User: How does this starting minibinder sit on its target, a HEPN domain-containing protein from Spirosomataceae?

Target: MEDQSENYKEEEIAYRVVRAAETLREAKALIAIEGWNGSANRLYYAAYYMVVALMIREGIKISSHDGAKHMLGLHFVETGRLDVRYSKIYGHLFNARQSGDYGTFIQYTPERILPLLEETEEFIAAIEQLLTN

Starting design: MSKANDDFDFKNFEEFLDFLKKAAKRFREAKKKGDEEAMKAIREEVMAAIAEYDLYLARRRGLFR

Predicted complex (target, then binder):
Amino acid sequence: MEDQSENYKEEEIAYRVVRAAETLREAKALIAIEGWNGSANRLYYAAYYMVVALMIREGIKISSHDGAKHMLGLHFVETGRLDVRYSKIYGHLFNARQSGDYGTFIQYTPERILPLLEETEEFIAAIEQLLTN
Amino acid sequence: MSKANDDFDFKNFEEFLDFLKKAAKRFREAKKKGDEEAMKAIREEVMAAIAEYDLYLARRRGLFR
Repeated sequence: MEDQSENYKEEEIAYRVVRAAETLREAKALIAIEGWNGSANRLYYAAYYMVVALMIREGIKISSHDGAKHMLGLHFVETGRLDVRYSKIYGHLFNARQSGDYGTFIQYTPERILPLLEETEEFIAAIEQLLTN
Repeated sequence: MSKANDDFDFKNFEEFLDFLKKAAKRFREAKKKGDEEAMKAIREEVMAAIAEYDLYLARRRGLFR
């Protein structure tokens, strides 16, 4: 009952939007120190926090990263509410998360990270549009 | 032990961001010297600090990660 209050939902949404913005700044800081793999990780989490915010607003329960990706596809991409291009961006980011979360196993390059940063910013803006509707 | 956490005991994102900016300055200095070990150590330090900040926030707010 209490987890359905509008005030609780709004607070949970706002917090994740703030965390997304903070996490994006972390990614940019890692780029400045040539931390390409770490940056890829933080780009994913920035996008993930926005997806979580959207799911909370919509009342869609998720309990895992796989669940978040699945529900984004099912409820937003397949329904035409979110362009399939953004599903592809999120898929790229999802792979960047990597088991272990430091990404030391796969070597990202600036040529891959800089376009991914731009795509991540576009993704975040698209989710922000959904949140304001 | 508790003193060893000073670099990772941030009260808010503003203090954390200041740490990140200082790390970037240290990185540029290391790069000018060609000190590859220092550059790697700074990246590892920043990643560790990010992980600790995430854990700190999750514990205080009960966030799903």

Advisor: It lays two helices across a mostly helical surface. From the binder's first helix, Phe13, Phe16, Leu20 and Phe27 follow the target from Glu22 to Glu34, where binder Lys31 makes a salt bridge. From the second, Val46, Met47 and Ile50 gather around target Leu30, while Asp54 pairs with target Arg19 and Arg42. Every structure and outcome here is a computed prediction, and none comes from an experiment. This design is the baseline until another outranks it.

User: What does I50L do?

Advisor: The design ranks about the same, so the baseline stays. Binder Ile50 rests against target Glu26, Leu30 and Arg42. Leucine keeps only Arg42, and binder Val46 loses target Leu30. A similar hydrophobic side chain seems acceptable, though the contacts don't explain why the thinner packing goes unpenalized.

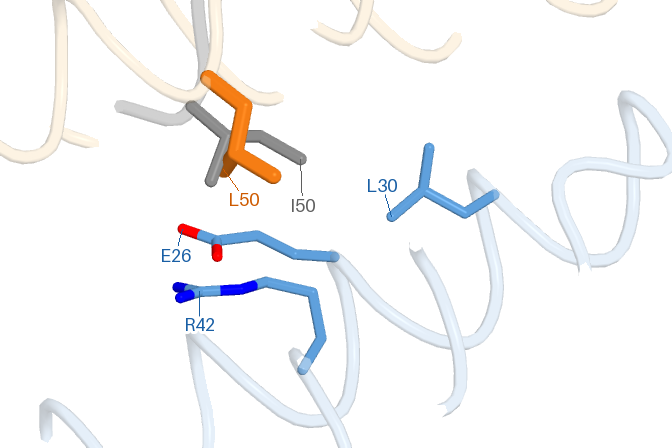
I50L beside target Glu26, Leu30 and Arg42, with the old side chain gray, the new one orange and target residues blue. The close-ups each come from a single predicted structure, whose polar contacts are dashed; the text follows the consensus of the predictions, so the two can differ.

User: And R61L?

Advisor: Predicted binding is essentially unchanged, and the mutation is not kept. Near the end of the binder's second helix, leucine leans on target Tyr15 as arginine does, suggesting that this contact needs no charge. Binder Tyr53 also picks up target Arg19, without evident benefit.

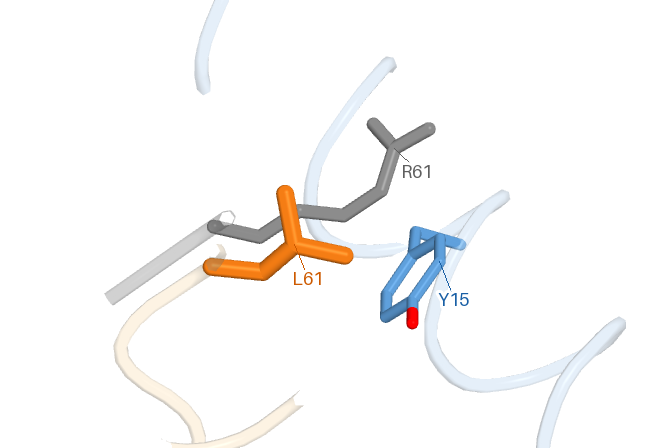
R61L with target Tyr15.

User: What about F27L, in the first helix?

Advisor: It ranks far lower. Binder Phe27 covers target Ile33 and Glu34, where a helix gives way to a loop. With leucine, the binder cannot be placed reliably. Hydrophobicity alone appears insufficient here, and the broad, flat ring may matter.

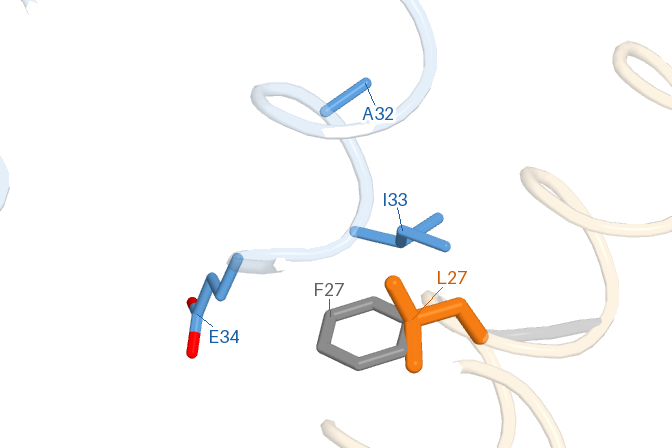
F27L laid onto the earlier design's pose, with target Ala32, Ile33 and Glu34.

User: How does F13I/I42F/F64L fare?

Advisor: The modelled interaction gets much weaker. Binder Ile13 keeps target Glu22 but loses Arg25, and Leu64 has no lasting partner where Phe64 meets target Tyr48 and Ser63. Position 42 only grazes target Ile33 either way. Binder Leu20 and Leu63 also lose target Glu26 and Tyr15, respectively. Removing the rings plausibly costs packing, but no single mutation can be blamed.

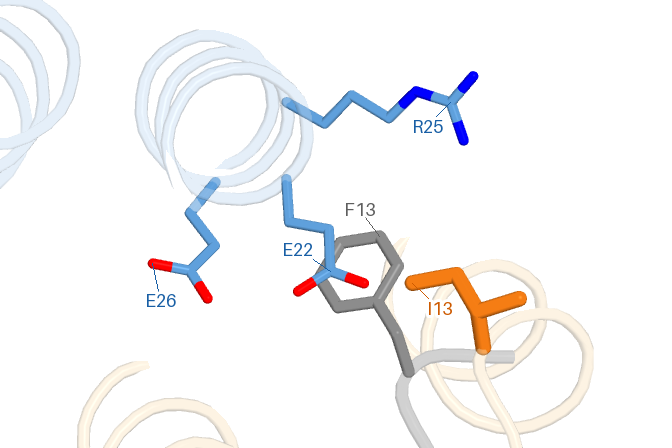
F13I with target Glu22, Arg25 and Glu26.

User: What happens with F27N?

Advisor: This design is predicted to bind worse. Binder Asn27 still meets target Ile33 but gives up Glu34, consistent with a small side chain covering less than a ring. The contacts leave open why it suffers less than leucine.

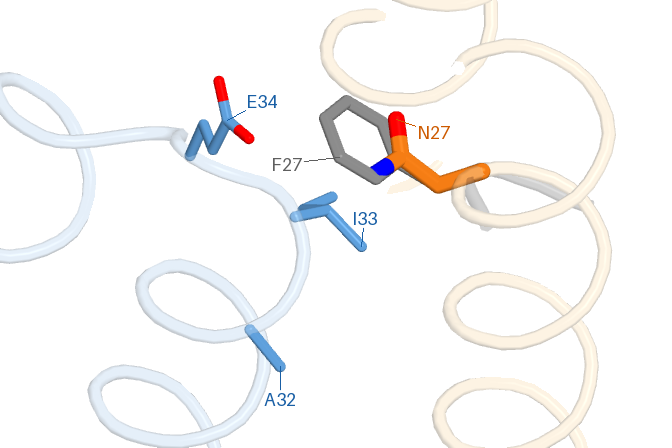
F27N beside target Ala32, Ile33 and Glu34.

User: And L20I/M39K/L57H?

Advisor: It is inferior by the score. Binder His57 retains leucine's contact with target Arg19 and adds packing and a hydrogen bond with Tyr15, while binder Tyr53 hydrogen-bonds to target Glu22. However, Ile20 holds target Ala29 without Glu26, and binder Val46 loses target Leu30. Position 39 just brushes target Glu34 before and after. The new hydrogen bonds may not repay the lost central packing, though the mutations' effects cannot be separated.

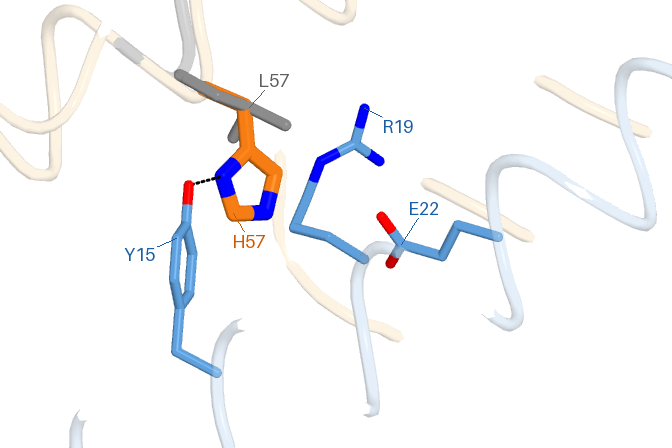
L57H with target Tyr15, Arg19 and Glu22.

User: What comes of F13R/I50N/L57Q?

Advisor: Predicted binding is far worse, and no dependable pose emerges. In the baseline, binder Phe13 lies against target Glu22 and Arg25, Ile50 against Glu26, Leu30 and Arg42, and Leu57 against Arg19. Most of those partners are charged, but their carbon stems offer nonpolar surface. Making all three binder positions polar probably spoils that fit.

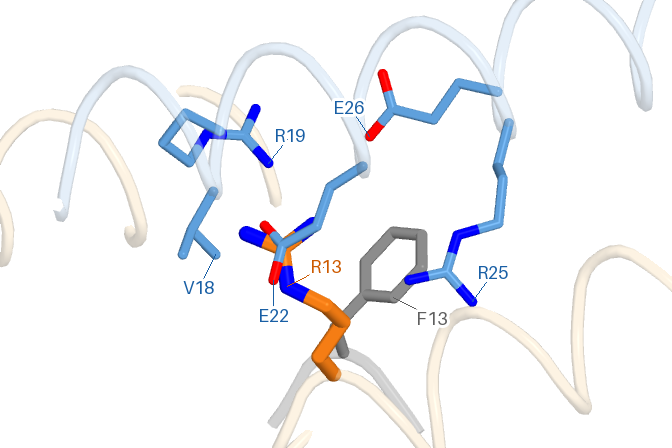
F13R laid onto the earlier design's pose, with target Val18, Arg19, Glu22, Arg25 and Glu26.

User: How about I50P?

Advisor: The design ranks much lower. Binder Pro50 merely skims target Glu26, giving up isoleucine's hold on Leu30 and Arg42. Binder Val46 and Met47 both lose target Leu30, and Met47 loses target Gly38 too. Proline cannot donate a backbone hydrogen bond, so it may distort the second helix in a way leucine does not.

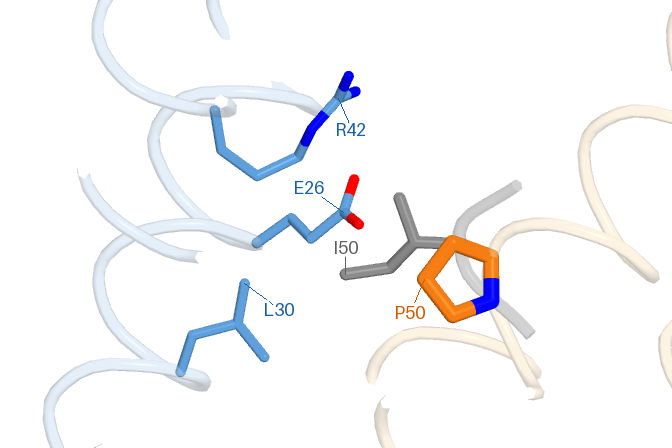
I50P with target Glu26, Leu30 and Arg42.

User: And L17S/F27L/I50P together?

Advisor: The combination is far inferior by the score. Its placement is too uncertain to read contacts from. F27L and I50P each cause a large drop alone, so this says little about serine at binder position 17, where leucine only brushes target Arg25.

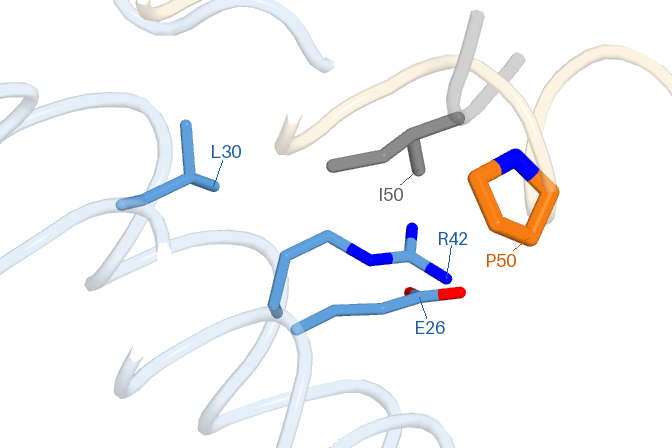
I50P in the variant laid onto the earlier design's pose, with target Glu26, Leu30 and Arg42.

User: What does F27K give?

Advisor: A much weaker modelled interaction, leaving the starting design as the baseline. Lysine could in principle pair with target Glu34, but no trustworthy arrangement appears. A flexible, charged chain seems a poor substitute for the ring over target Ile33 and Glu34.

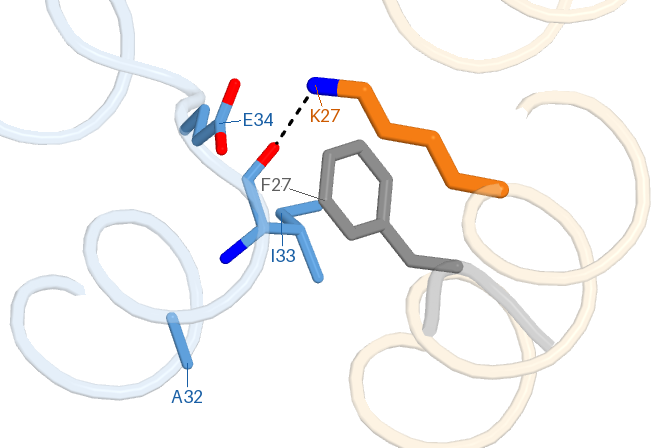
F27K with target Ala32, Ile33 and Glu34.

User: What about L17E/F27Y/M47N?

Advisor: This design ranks higher and becomes the baseline, with all three mutations carried forward. Binder Tyr27 preserves the ring's packing on target Ile33 and Glu34, and adds hydrogen bonds to the Ile33 backbone and to Glu34. In the same binder helix, Glu17 turns a glancing contact with target Arg25 into a salt bridge. Binder Asn47, meanwhile, hardly reaches target Leu30 and Gly38, which methionine sits against. The added polar bonds plausibly outweigh that loss, but no mutation is isolated.

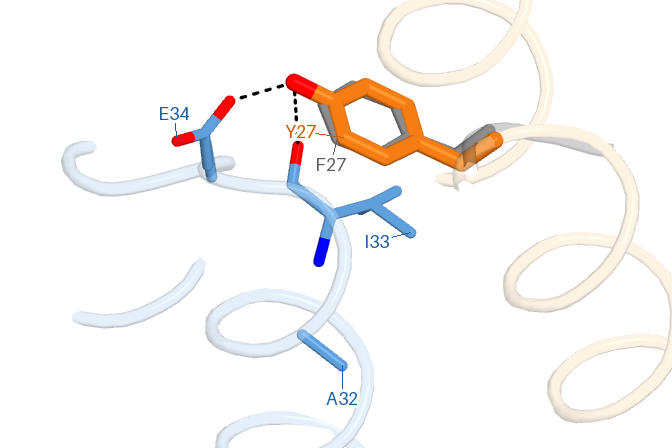
F27Y with target Ala32, Ile33 and Glu34.

User: How does L63I compare?

Advisor: It ranks about level with the new baseline and is not adopted. Binder Leu63, late in the second helix, now only grazes target Tyr15 and Arg16, and isoleucine makes no consistent contact. There seems to be little to lose here.

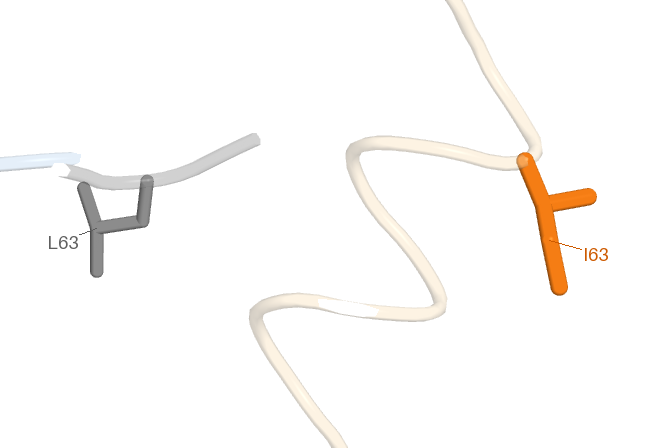
L63I with the old binder laid onto the new pose, and no target residue close enough to draw.

User: And F16L?

Advisor: It is predicted to bind better, so Leu16 joins the baseline. Both side chains rest on target Glu26 from the binder's first helix, so the contacts don't explain the gain. Leucine may fit the space more easily or favor the helix, but that is conjecture.

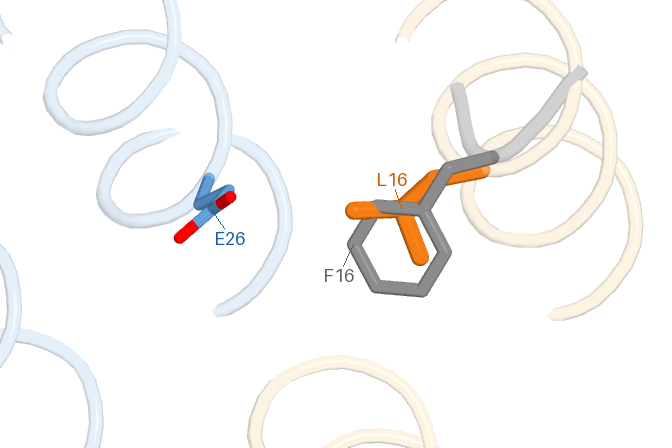
F16L with target Glu26.

User: What does R26N/R61K/L63I do?

Advisor: The modelled interaction stays about as strong, and the baseline stands. Binder positions 26 and 63 have no persistent target partner before or after. In this baseline, binder Arg61 lies on target Tyr15 and forms a salt bridge with Glu12, but also sits near the like-charged Arg16. Lysine keeps only Tyr15, so losing an attraction and a repulsion together may roughly cancel.

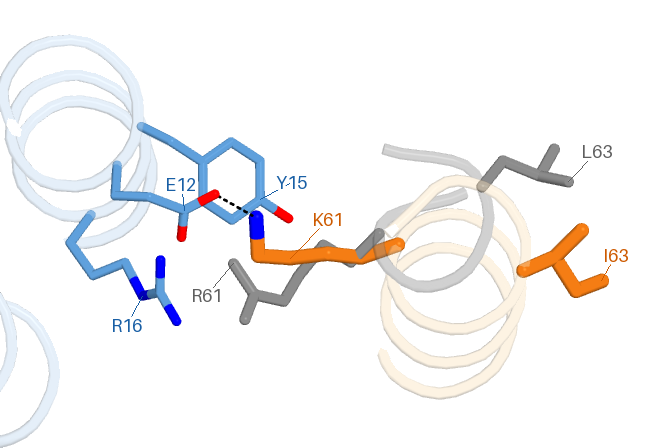
R61K/L63I with target Glu12, Tyr15 and Arg16.

User: What about A24V?

Advisor: It is comparable by the score, so alanine stays. In the binder's first helix, Ala24 scarcely reaches target Ile33, whereas valine nestles against Ala29, Ala32 and Ile33. That nonpolar patch appears to have room for it, but why the added packing brings no gain is unclear.

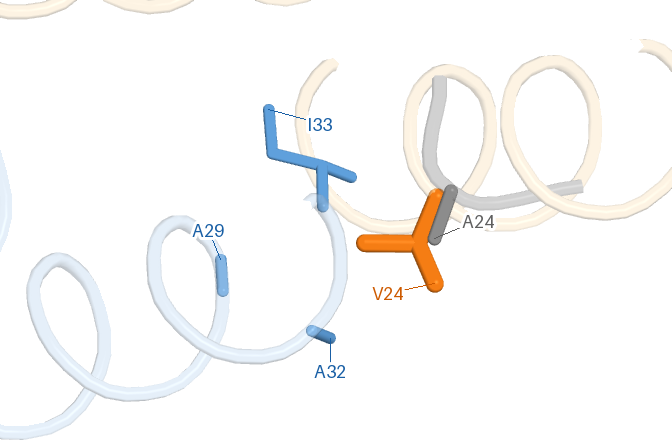
A24V with target Ala29, Ala32 and Ile33.

User: And E17N/I50L/R61V?

Advisor: The design ranks lower and is set aside. Neutral Asn17 loses the salt bridge to target Arg25. Binder Val61 keeps target Tyr15 but not the Glu12 pairing, Leu50 keeps target Glu26 and Leu30 but not Arg42, and Val46 slips off target Leu30. Since I50L and other replacements at 61 change little in earlier designs, losing Glu17 is a reasonable suspect, though a combined effect is possible.

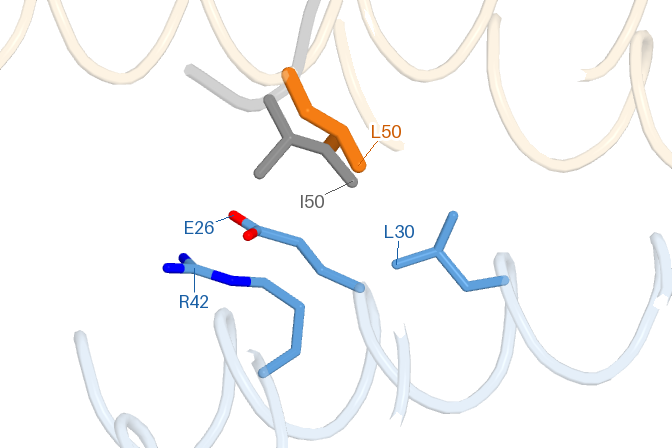
I50L with target Glu26, Leu30 and Arg42.

User: Which design comes out best overall?

Advisor: The one carrying F16L/L17E/F27Y/M47N. It ranks far higher than the start, and its interface is predicted with confidence.

Final design: MSKANDDFDFKNFEELEDFLKKAAKRYREAKKKGDEEAMKAIREEVNAAIAEYDLYLARRRGLFR

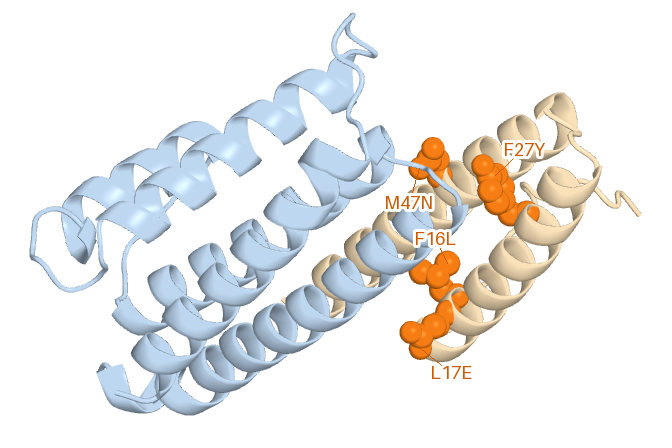
The whole final complex, with the target pale blue, the binder pale orange and side chains that differ from the start as orange spheres.

User: So what does this target want from a binder?

Advisor: The predictions favor a nonpolar face on two intact helices. Binder Phe13, Leu16 and Leu20 cover target Glu22, Arg25, Glu26 and Ala29, with leucine preferred to phenylalanine at 16. Binder Val46 and Ile50 cover target Leu30, with leucine tolerated alone at 50, and Leu57 lies along target Arg19. Binder position 27 favors an aromatic ring over target Ile33 and Glu34, and in the best design it is a tyrosine that also hydrogen-bonds there.

Complementary charges surround that face: binder Glu17 with target Arg25, Lys31 with Glu34, Asp54 with Arg19 and Arg42, and the more replaceable Arg61 with Glu12. Lys31 and Asp54 are never varied, so their value is inferred from contacts alone.

The predictions disfavor leucine, asparagine or lysine at 27, proline at 50, and making 13, 50 and 57 polar together. They favor added polar bonds where the packing of binder positions 20, 46 and 50 stays in place.